Q: What chemical problem does this site on the Enterobacteriaceae DUF4354 family protein pose for an antibody Fv?

A: Strands, loops and short helices mix greasy side chains with charges and accessible backbone. A binder has to cover the nonpolar patches without stranding the polar groups between them. Every structure and binding effect discussed here is predicted by computation, not measured.

Q: These are the sequences, numbered sequentially along each chain rather than by an antibody scheme.

Target: MIIQAIPSSEETVVVEGKPMYEKTFKVVVYSKAKEPIELTGYVGCYKAFDEKGKEFDGRMVQADLLGTLKEGAKEGEISFVSDDESIYNAKFVKWSKDCPKLAKHPQ

Starting design: VH: QVQLQESGPGLVKPSETLSLTCAVSGYSIFKYQIFGWIRQPPGKGLEWIGSISHSGSTKYNPSLKSRVTISVDTSKNQFSLKLSSVTAADTAVYYCAGQSLFLYGGLNWGQGTLVTVSS VL: QSVLTQPPSVSAAPGQKVTISCSGSSSIMDSTAVSWYQQLPGTAPKKLIYDDNKRASGIPDRFSGSKSGTSATLGITGLQTGDEADYYCGTAENQYVWVFGGGTKLEIK

Computed backbone of the complex, before any changes:
Amino acid sequence: MIIQAIPSSEETVVVEGKPMYEKTFKVVVYSKAKEPIELTGYVGCYKAFDEKGKEFDGRMVQADLLGTLKEGAKEGEISFVSDDESIYNAKFVKWSKDCPKLAKHPQ
Amino acid sequence: QVQLQESGPGLVKPSETLSLTCAVSGYSIFKYQIFGWIRQPPGKGLEWIGSISHSGSTKYNPSLKSRVTISVDTSKNQFSLKLSSVTAADTAVYYCAGQSLFLYGGLNWGQGTLVTVSS
Amino acid sequence: QSVLTQPPSVSAAPGQKVTISCSGSSSIMDSTAVSWYQQLPGTAPKKLIYDDNKRASGIPDRFSGSKSGTSATLGITGLQTGDEADYYCGTAENQYVWVFGGGTKLEIK
């Protein structure tokens, strides 16, 4: 499975009265595998990383990037949010099995 | 603090389209909300119909997917349900609901509206 | 079959305690947060418990939630006749896909 992510915006947002930093990527997820890959919340989640390996959790994932992936591609946007401005250094998006529960507050 | 209110006709004829709107208030960041529709036939359990983000990205219950369209109008803080080709089996209380991606857990529910499919 | 399994009914006398179970696969129960909803007759579901064990605003502490292994549990102590309702557990597979148990009818006898 290959994930290509291109930055599309960097913005500030207010979440529950707190300023946060938002970085959005346009994402393509591609698989040549004949076996289905399950991109569901039971299996994992999308995370963003900078070149030093600092990670950021996806907060808004477009629905087309979720579900069963067979030979082919999925496309959509993902917005990542952090109280740390270093999120703007994020360059990579990966599918991870180490995920927070759905609906957790951003840090 | 999030408030949701369903509106639409309570009676729909067979083969026609059921159309409902949900008005959302009490939230400052619409982008980080997932909205959705749930129905409950009389005397039965809860059935998720589908969900939508502010950008219009959707997921639908596979059993209904061919007949369902959910839409969002961010300028009005509203989202809608259209269910085509209805039958008596679509008679239910229809709820709109929302979940914040930044809040801990669970759905905030509208009051519900009964839709009866009858000739 | 529901992805989350609840007993169809439970009953108890006023003043007693009851528990309602909600069972799912390990993948769901380990990776998602469970919520509980009360539906009084003729009304919309109301959130009681979220994030497995946190009470929603205005919910008295005689309502409690817990999760262990593949099961979540709603506990209600000091049962009152007004607690007679249907109780649903729910979770989300992801941001979009919402999942409910079949519901449990609580009868106060």

The starting design is our first reference. What does VH S55T/S57D, in CDR-H2, do in round one?

A: The modelled interface deteriorates. In the reference, VH S55 hydrogen-bonds to target Q62, while VH S57 rests against Q62 and bonds to the A63 backbone. The variant cannot be placed reliably. Extra bulk or a new charge near target D64 may be responsible, but the two mutations are not separated.

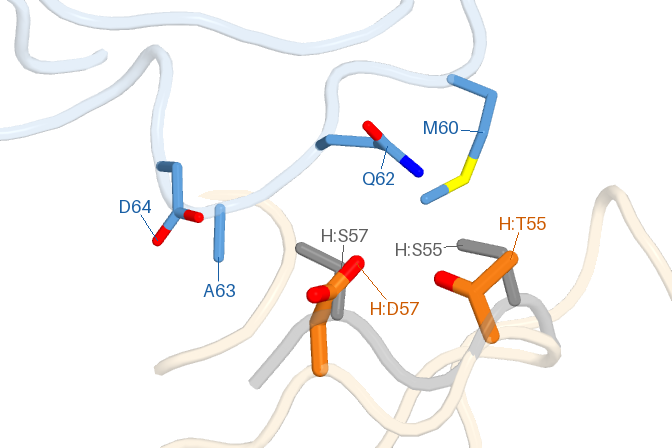
VH S55T/S57D near target Q62, A63 and D64, with old side chains gray, new ones orange and target residues blue. These views use one predicted model apiece and draw its polar contacts as dashes; some don't hold up in repeat predictions, and the text doesn't count them.

Q: Round two tries VH Y32G in CDR-H1. What follows?

A: This makes the modelled interface worse, and its geometry becomes uncertain. The tyrosine hydrogen-bonds to target E22 and lies against R59, M60 and V81. Glycine has no side chain, so it presumably forfeits both the polar link and the cover over these strands.

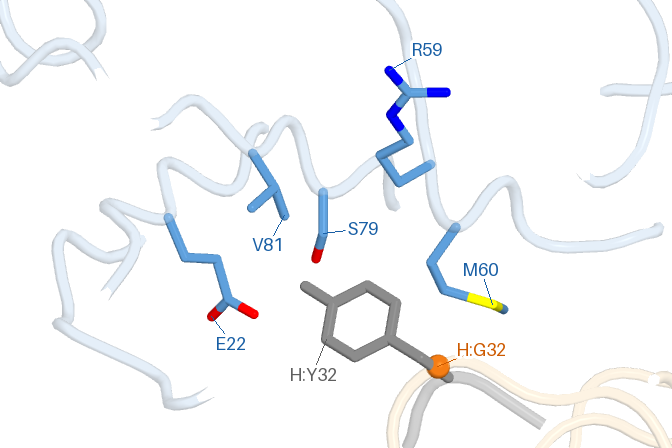
VH Y32G laid onto the earlier pose, beside target E22, R59, M60 and V81.

Q: And VH Y104G, in CDR-H3?

A: The modelled interface improves, making this the new reference. The tyrosine touches target K104 and H105 and shares a backbone hydrogen bond with A103; the glycine's backbone bonds to H105 instead. VH K31 gains contact with target M60, while VH F102 leaves P106. Perhaps a smaller, more flexible residue lets the loop settle.

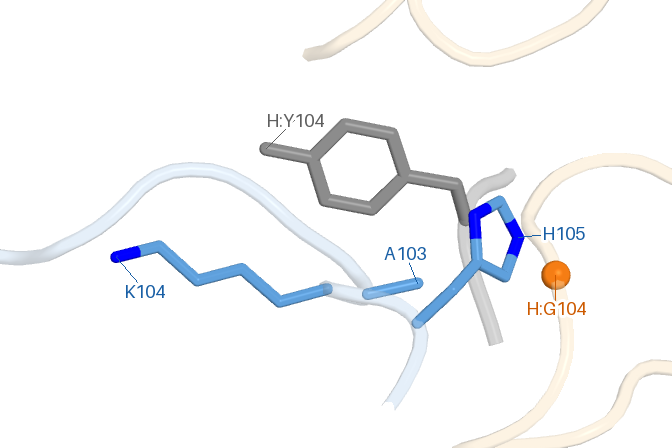
VH Y104G beside target A103, K104 and H105.

Q: What happens with VL E93F, in CDR-L3?

A: The modelled interface deteriorates. The glutamate lies along target T40 and Y42, and with phenylalanine no dependable binding arrangement emerges. A ring beside Y42 sounds attractive, but may be too bulky or rigid for this loop.

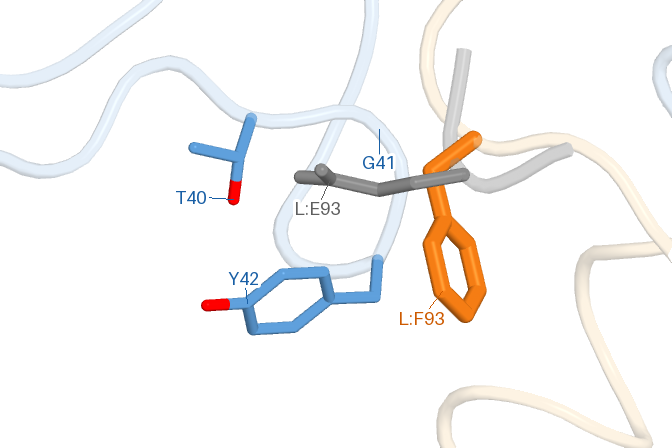
VL E93F near target T40, G41 and Y42.

Q: Round five combines VL E93T/Y96M in the same loop. How does it fare?

A: The modelled interface deteriorates sharply, with no trustworthy placement. VL Y96 hydrogen-bonds to the target V61 backbone and covers A63 and L66. Methionine is greasy but lacks both ring and hydroxyl, and threonine has less reach than glutamate toward target T40 and Y42. Either could contribute.

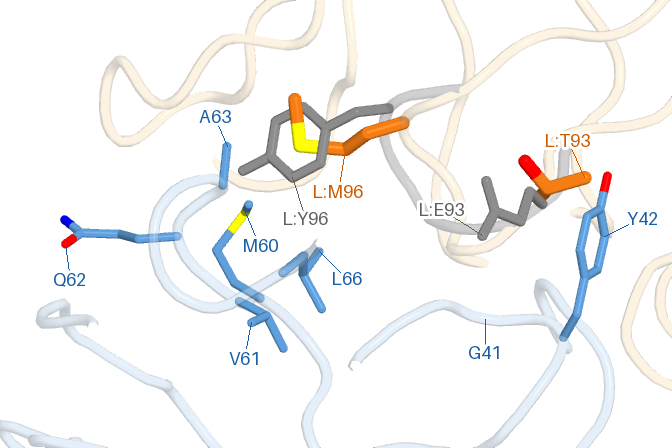
VL E93T/Y96M laid onto the earlier pose, near target Y42, V61, A63 and L66.

Q: What about VH T58A in CDR-H2 with VL S31A in CDR-L1?

A: Together they improve the modelled interface, and both enter the reference. VH position 58 only grazes target A63, before and after. VL S31 brushes target G41, Y42 and K101, whereas alanine sits against Y42, although VH K59 loses its packing on target L66. A methyl may suit the aromatic ring better than a hydroxyl does, but neither mutation is tested alone.

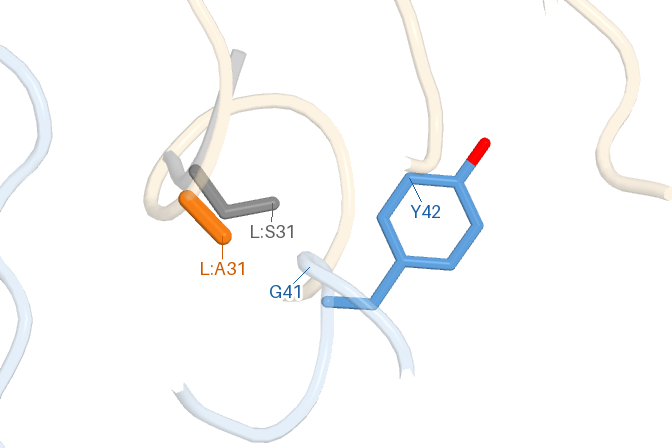
VL S31A beside target G41 and Y42.

Q: Round seven pairs VH L101N in CDR-H3 with VL Y96V. What is the result?

A: A large deterioration of the modelled interface, leaving the contacts uncertain. VH L101 offers target M60 a nonpolar partner, which asparagine would turn polar. VL Y96 here bonds to the backbone of target V61 and A63 and touches Q62 and L66, a span valine is unlikely to cover. The damage cannot be divided between them.

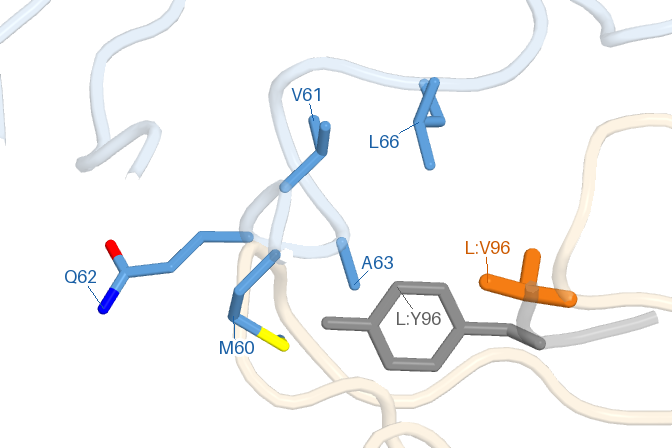
VL Y96V laid onto the earlier pose, near target V61, Q62, A63 and L66.

Q: How about VH F102W in CDR-H3 with VL D30N in CDR-L1?

A: The modelled interface gets worse. Phenylalanine contacts target V15, R59 and V81; tryptophan keeps the valines but trades R59 for M20. VL position 30 stays at the fringe of target K101, and VL E93 gains a hydrogen bond to Y42. The larger ring may fit less well, or removing a negative charge near the lysine may cost something.

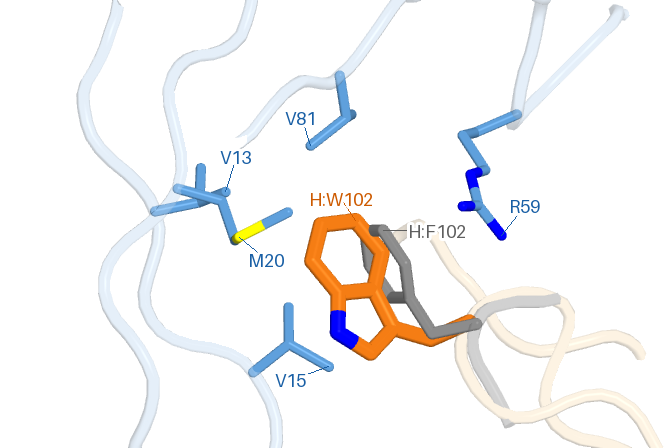
VH F102W among target V15, M20, R59 and V81.

Q: What does VH Y32R/L101I give?

A: Here the modelled interface deteriorates. Arginine forms salt bridges with target E11 and E22 and touches V13, giving up the tyrosine's packing on R59, M60, S79 and V81. Isoleucine keeps M60 and adds R59. Meanwhile VH K31 switches from target E22 to E11 and loses S79 and M60. The new charge pairs apparently fail to repay what is displaced, though the isoleucine may also matter.

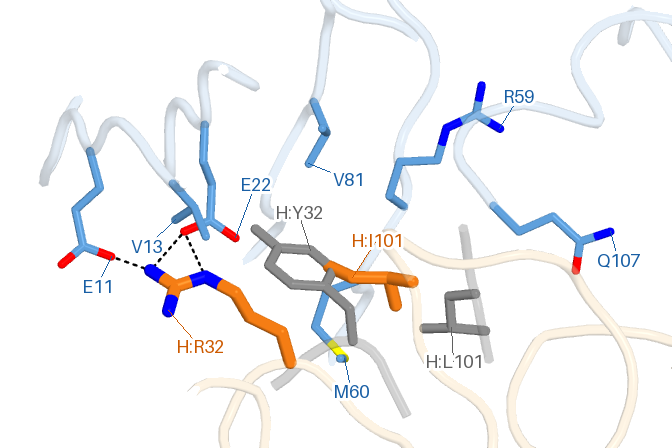
VH Y32R/L101I near target E11, E22, R59 and M60.

Q: Round ten is VL E93Q/Y96A. What is predicted?

A: The modelled interface becomes much worse, and the variant has no convincing position on the target. VL E93 lies on target T40 and Y42, with a backbone hydrogen bond to G41. Glutamine keeps its shape but not its charge, while alanine strips away the ring spanning target V61 to L66. This pair cannot show whether glutamine alone is tolerated.

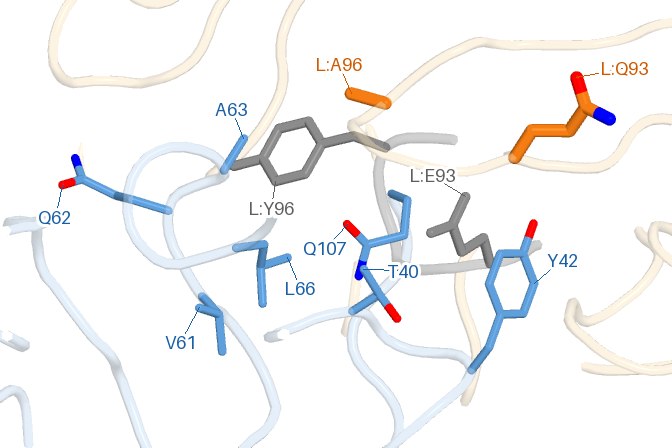
VL E93Q/Y96A near target T40, Y42, V61, A63 and L66.

Q: And VL E93N on its own?

A: It causes a steep deterioration of the modelled interface, with no reliable pose. Asparagine could in principle keep the backbone bond to target G41, but it is shorter and neutral. Taken with the phenylalanine result, this suggests that glutamate's flexible reach along target T40 and Y42, its charge, or both are important.

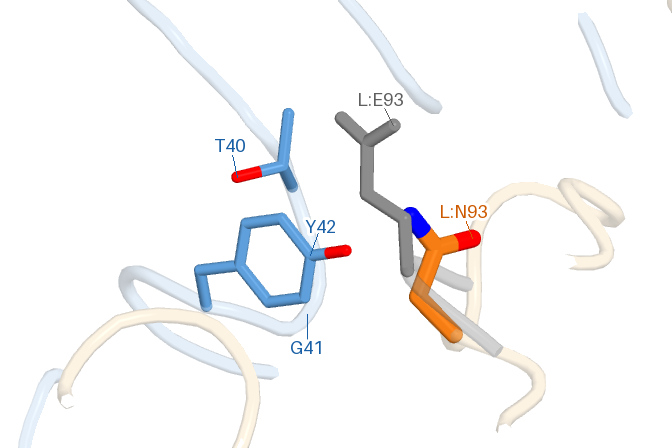
VL E93N laid onto the earlier pose, beside target T40, G41 and Y42.

Q: What comes of VH G105S, in CDR-H3?

A: The modelled interface is essentially unchanged, so the reference stays. Neither residue makes lasting contact with the target. VH K59 regains its packing on target L66, without evident benefit.

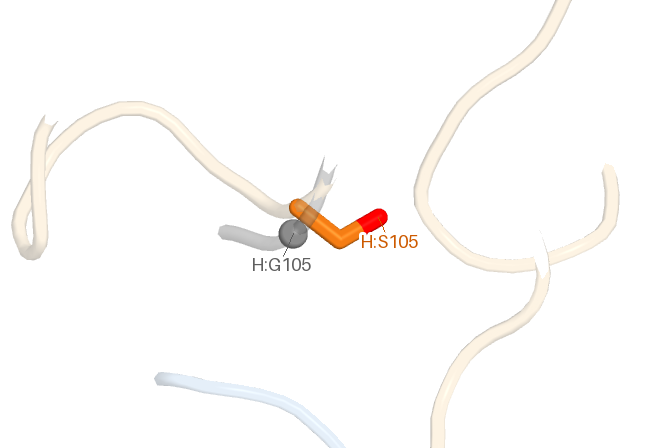
VH G105S, with no target residue close enough to be drawn.

Q: Round thirteen tries VL Y96R. What happens?

A: The modelled interface deteriorates greatly, and the complex can no longer be placed with confidence. This time position 96 changes alone. Arginine can donate hydrogen bonds, but is charged and flexible. Tyrosine probably suits the spot because one rigid side chain can both cover target A63 and L66 and reach the nearby backbone.

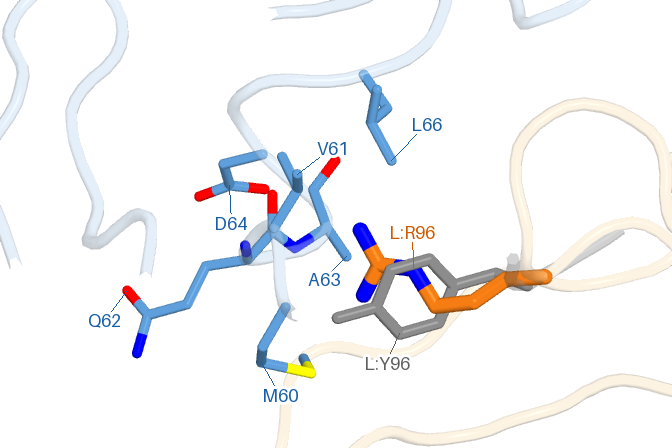
VL Y96R laid onto the earlier pose, near target V61, A63, D64 and L66.

Q: What about VH Q99Y/F102L, both in CDR-H3?

A: This pair improves the modelled interface and is carried forward. Glutamine has no persistent target contact, whereas tyrosine reaches P106 and Q107 at the target's C-terminal end. Leucine preserves the phenylalanine's contacts with target V15, R59 and V81, and VH L101 adds R59. Rings often pack well on proline, so the added coverage is a plausible cause, though leucine may contribute too.

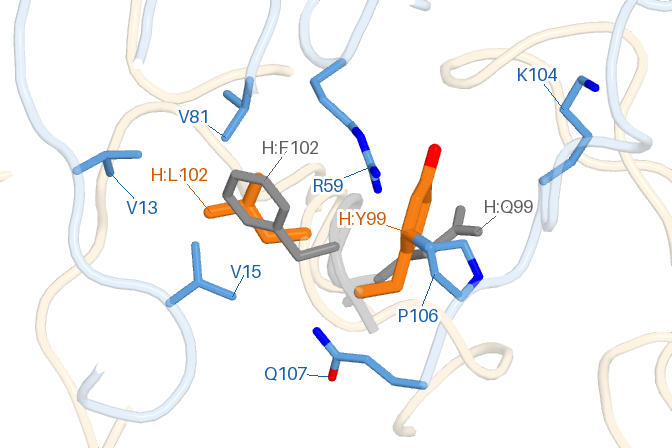
VH Q99Y/F102L near target V15, R59, V81, P106 and Q107.

Q: How does VH K31H/G105F, spanning CDR-H1 and CDR-H3, fare?

A: The modelled interface is far worse. VH K31 forms a salt bridge with target E22, hydrogen-bonds to T24 and S79, and touches M60; histidine holds none of these. Phenylalanine gains packing and a backbone bond at target A103, but the binder shifts, and VL E93 loses target T40 despite new backbone bonds elsewhere in VL. Losing the lysine's long, charged arm could explain this, as could the added bulk at 105.

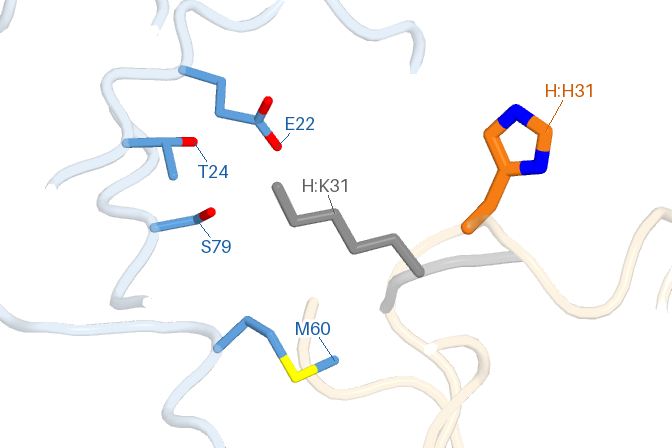
VH K31H near target E22, T24, M60 and S79.

Q: And VL T32V, in CDR-L1?

A: The modelled interface improves, and valine joins the reference. Both residues lie against target Y42, so the contacts alone do not explain the gain. Valine has nearly threonine's shape, with a methyl replacing the hydroxyl, which suggests that a nonpolar surface suits this ring.

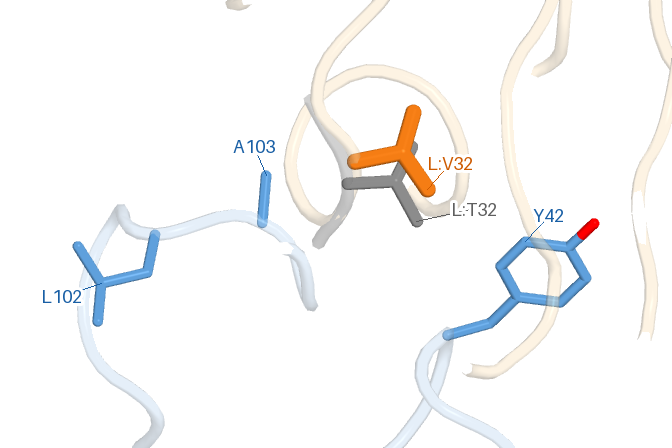
VL T32V near target Y42, L102 and A103.

Q: What does VH S100D in CDR-H3 do together with VL A33V in CDR-L1?

A: They improve the modelled interface, and both are kept. VH position 100 has no stable target contact either way. VL A33 only skims target L102 and A103, while valine presses against the helical K101 and L102. VL D51 also gains target L102, and VH K31 loses M60. Better filling beside the helix is a likely reason, but an indirect effect of the aspartate remains possible.

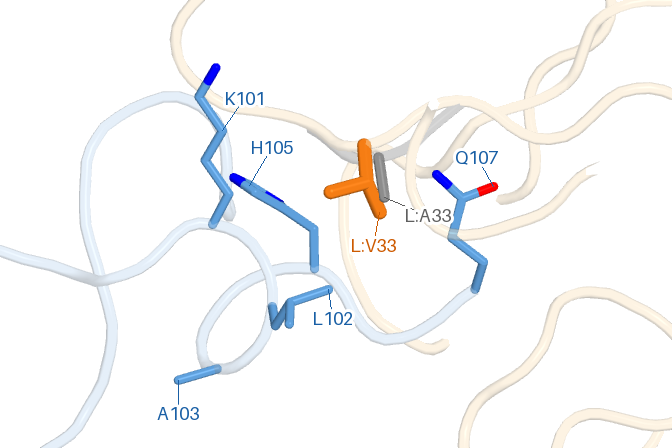
VL A33V near target K101, L102 and A103.

Q: Which design is best overall?

A: That last reference, which carries VH T58A/Q99Y/S100D/F102L/Y104G and VL S31A/T32V/A33V. Its modelled interface is much better than the starting one and is predicted with confidence.

Final design: VH: QVQLQESGPGLVKPSETLSLTCAVSGYSIFKYQIFGWIRQPPGKGLEWIGSISHSGSAKYNPSLKSRVTISVDTSKNQFSLKLSSVTAADTAVYYCAGYDLLLGGGLNWGQGTLVTVSS VL: QSVLTQPPSVSAAPGQKVTISCSGSSSIMDAVVVSWYQQLPGTAPKKLIYDDNKRASGIPDRFSGSKSGTSATLGITGLQTGDEADYYCGTAENQYVWVFGGGTKLEIK

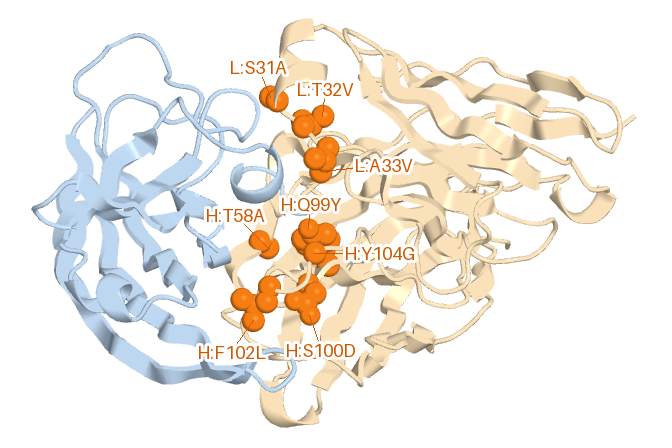
The whole final complex, with the target pale blue, the binder pale orange and side chains that differ from the start as orange spheres.

Q: So what does this target want from a binder?

A: The predictions favor keeping tyrosine at VL 96, across target V61 to L66, and glutamate at VL 93, along T40 to Y42. They also favor tyrosine at VH 32, linking target E22 with the patch around M60 and V81. The case for lysine at VH 31, paired with E22, and serines at VH 55 and 57, beside Q62, rests on combined mutations.

Around those positions, they favor compact nonpolar side chains: alanine and valines at VL 31 to 33 against target Y42, K101 and L102, and leucines at VH 101 and 102 against M60, V15 and V81. Tyrosine at VH 99 covers the target's tail, and glycine suits VH 104. Among these gains, only VL T32V and VH Y104G are shown individually.

They argue against replacing the tyrosines at VH 32 and VL 96 with small or charged residues, and against swapping out VL E93. Extra bulk at VH 102 or 105 appears only in poorer variants, and new salt bridges bring no predicted gain where they come at the expense of existing packing.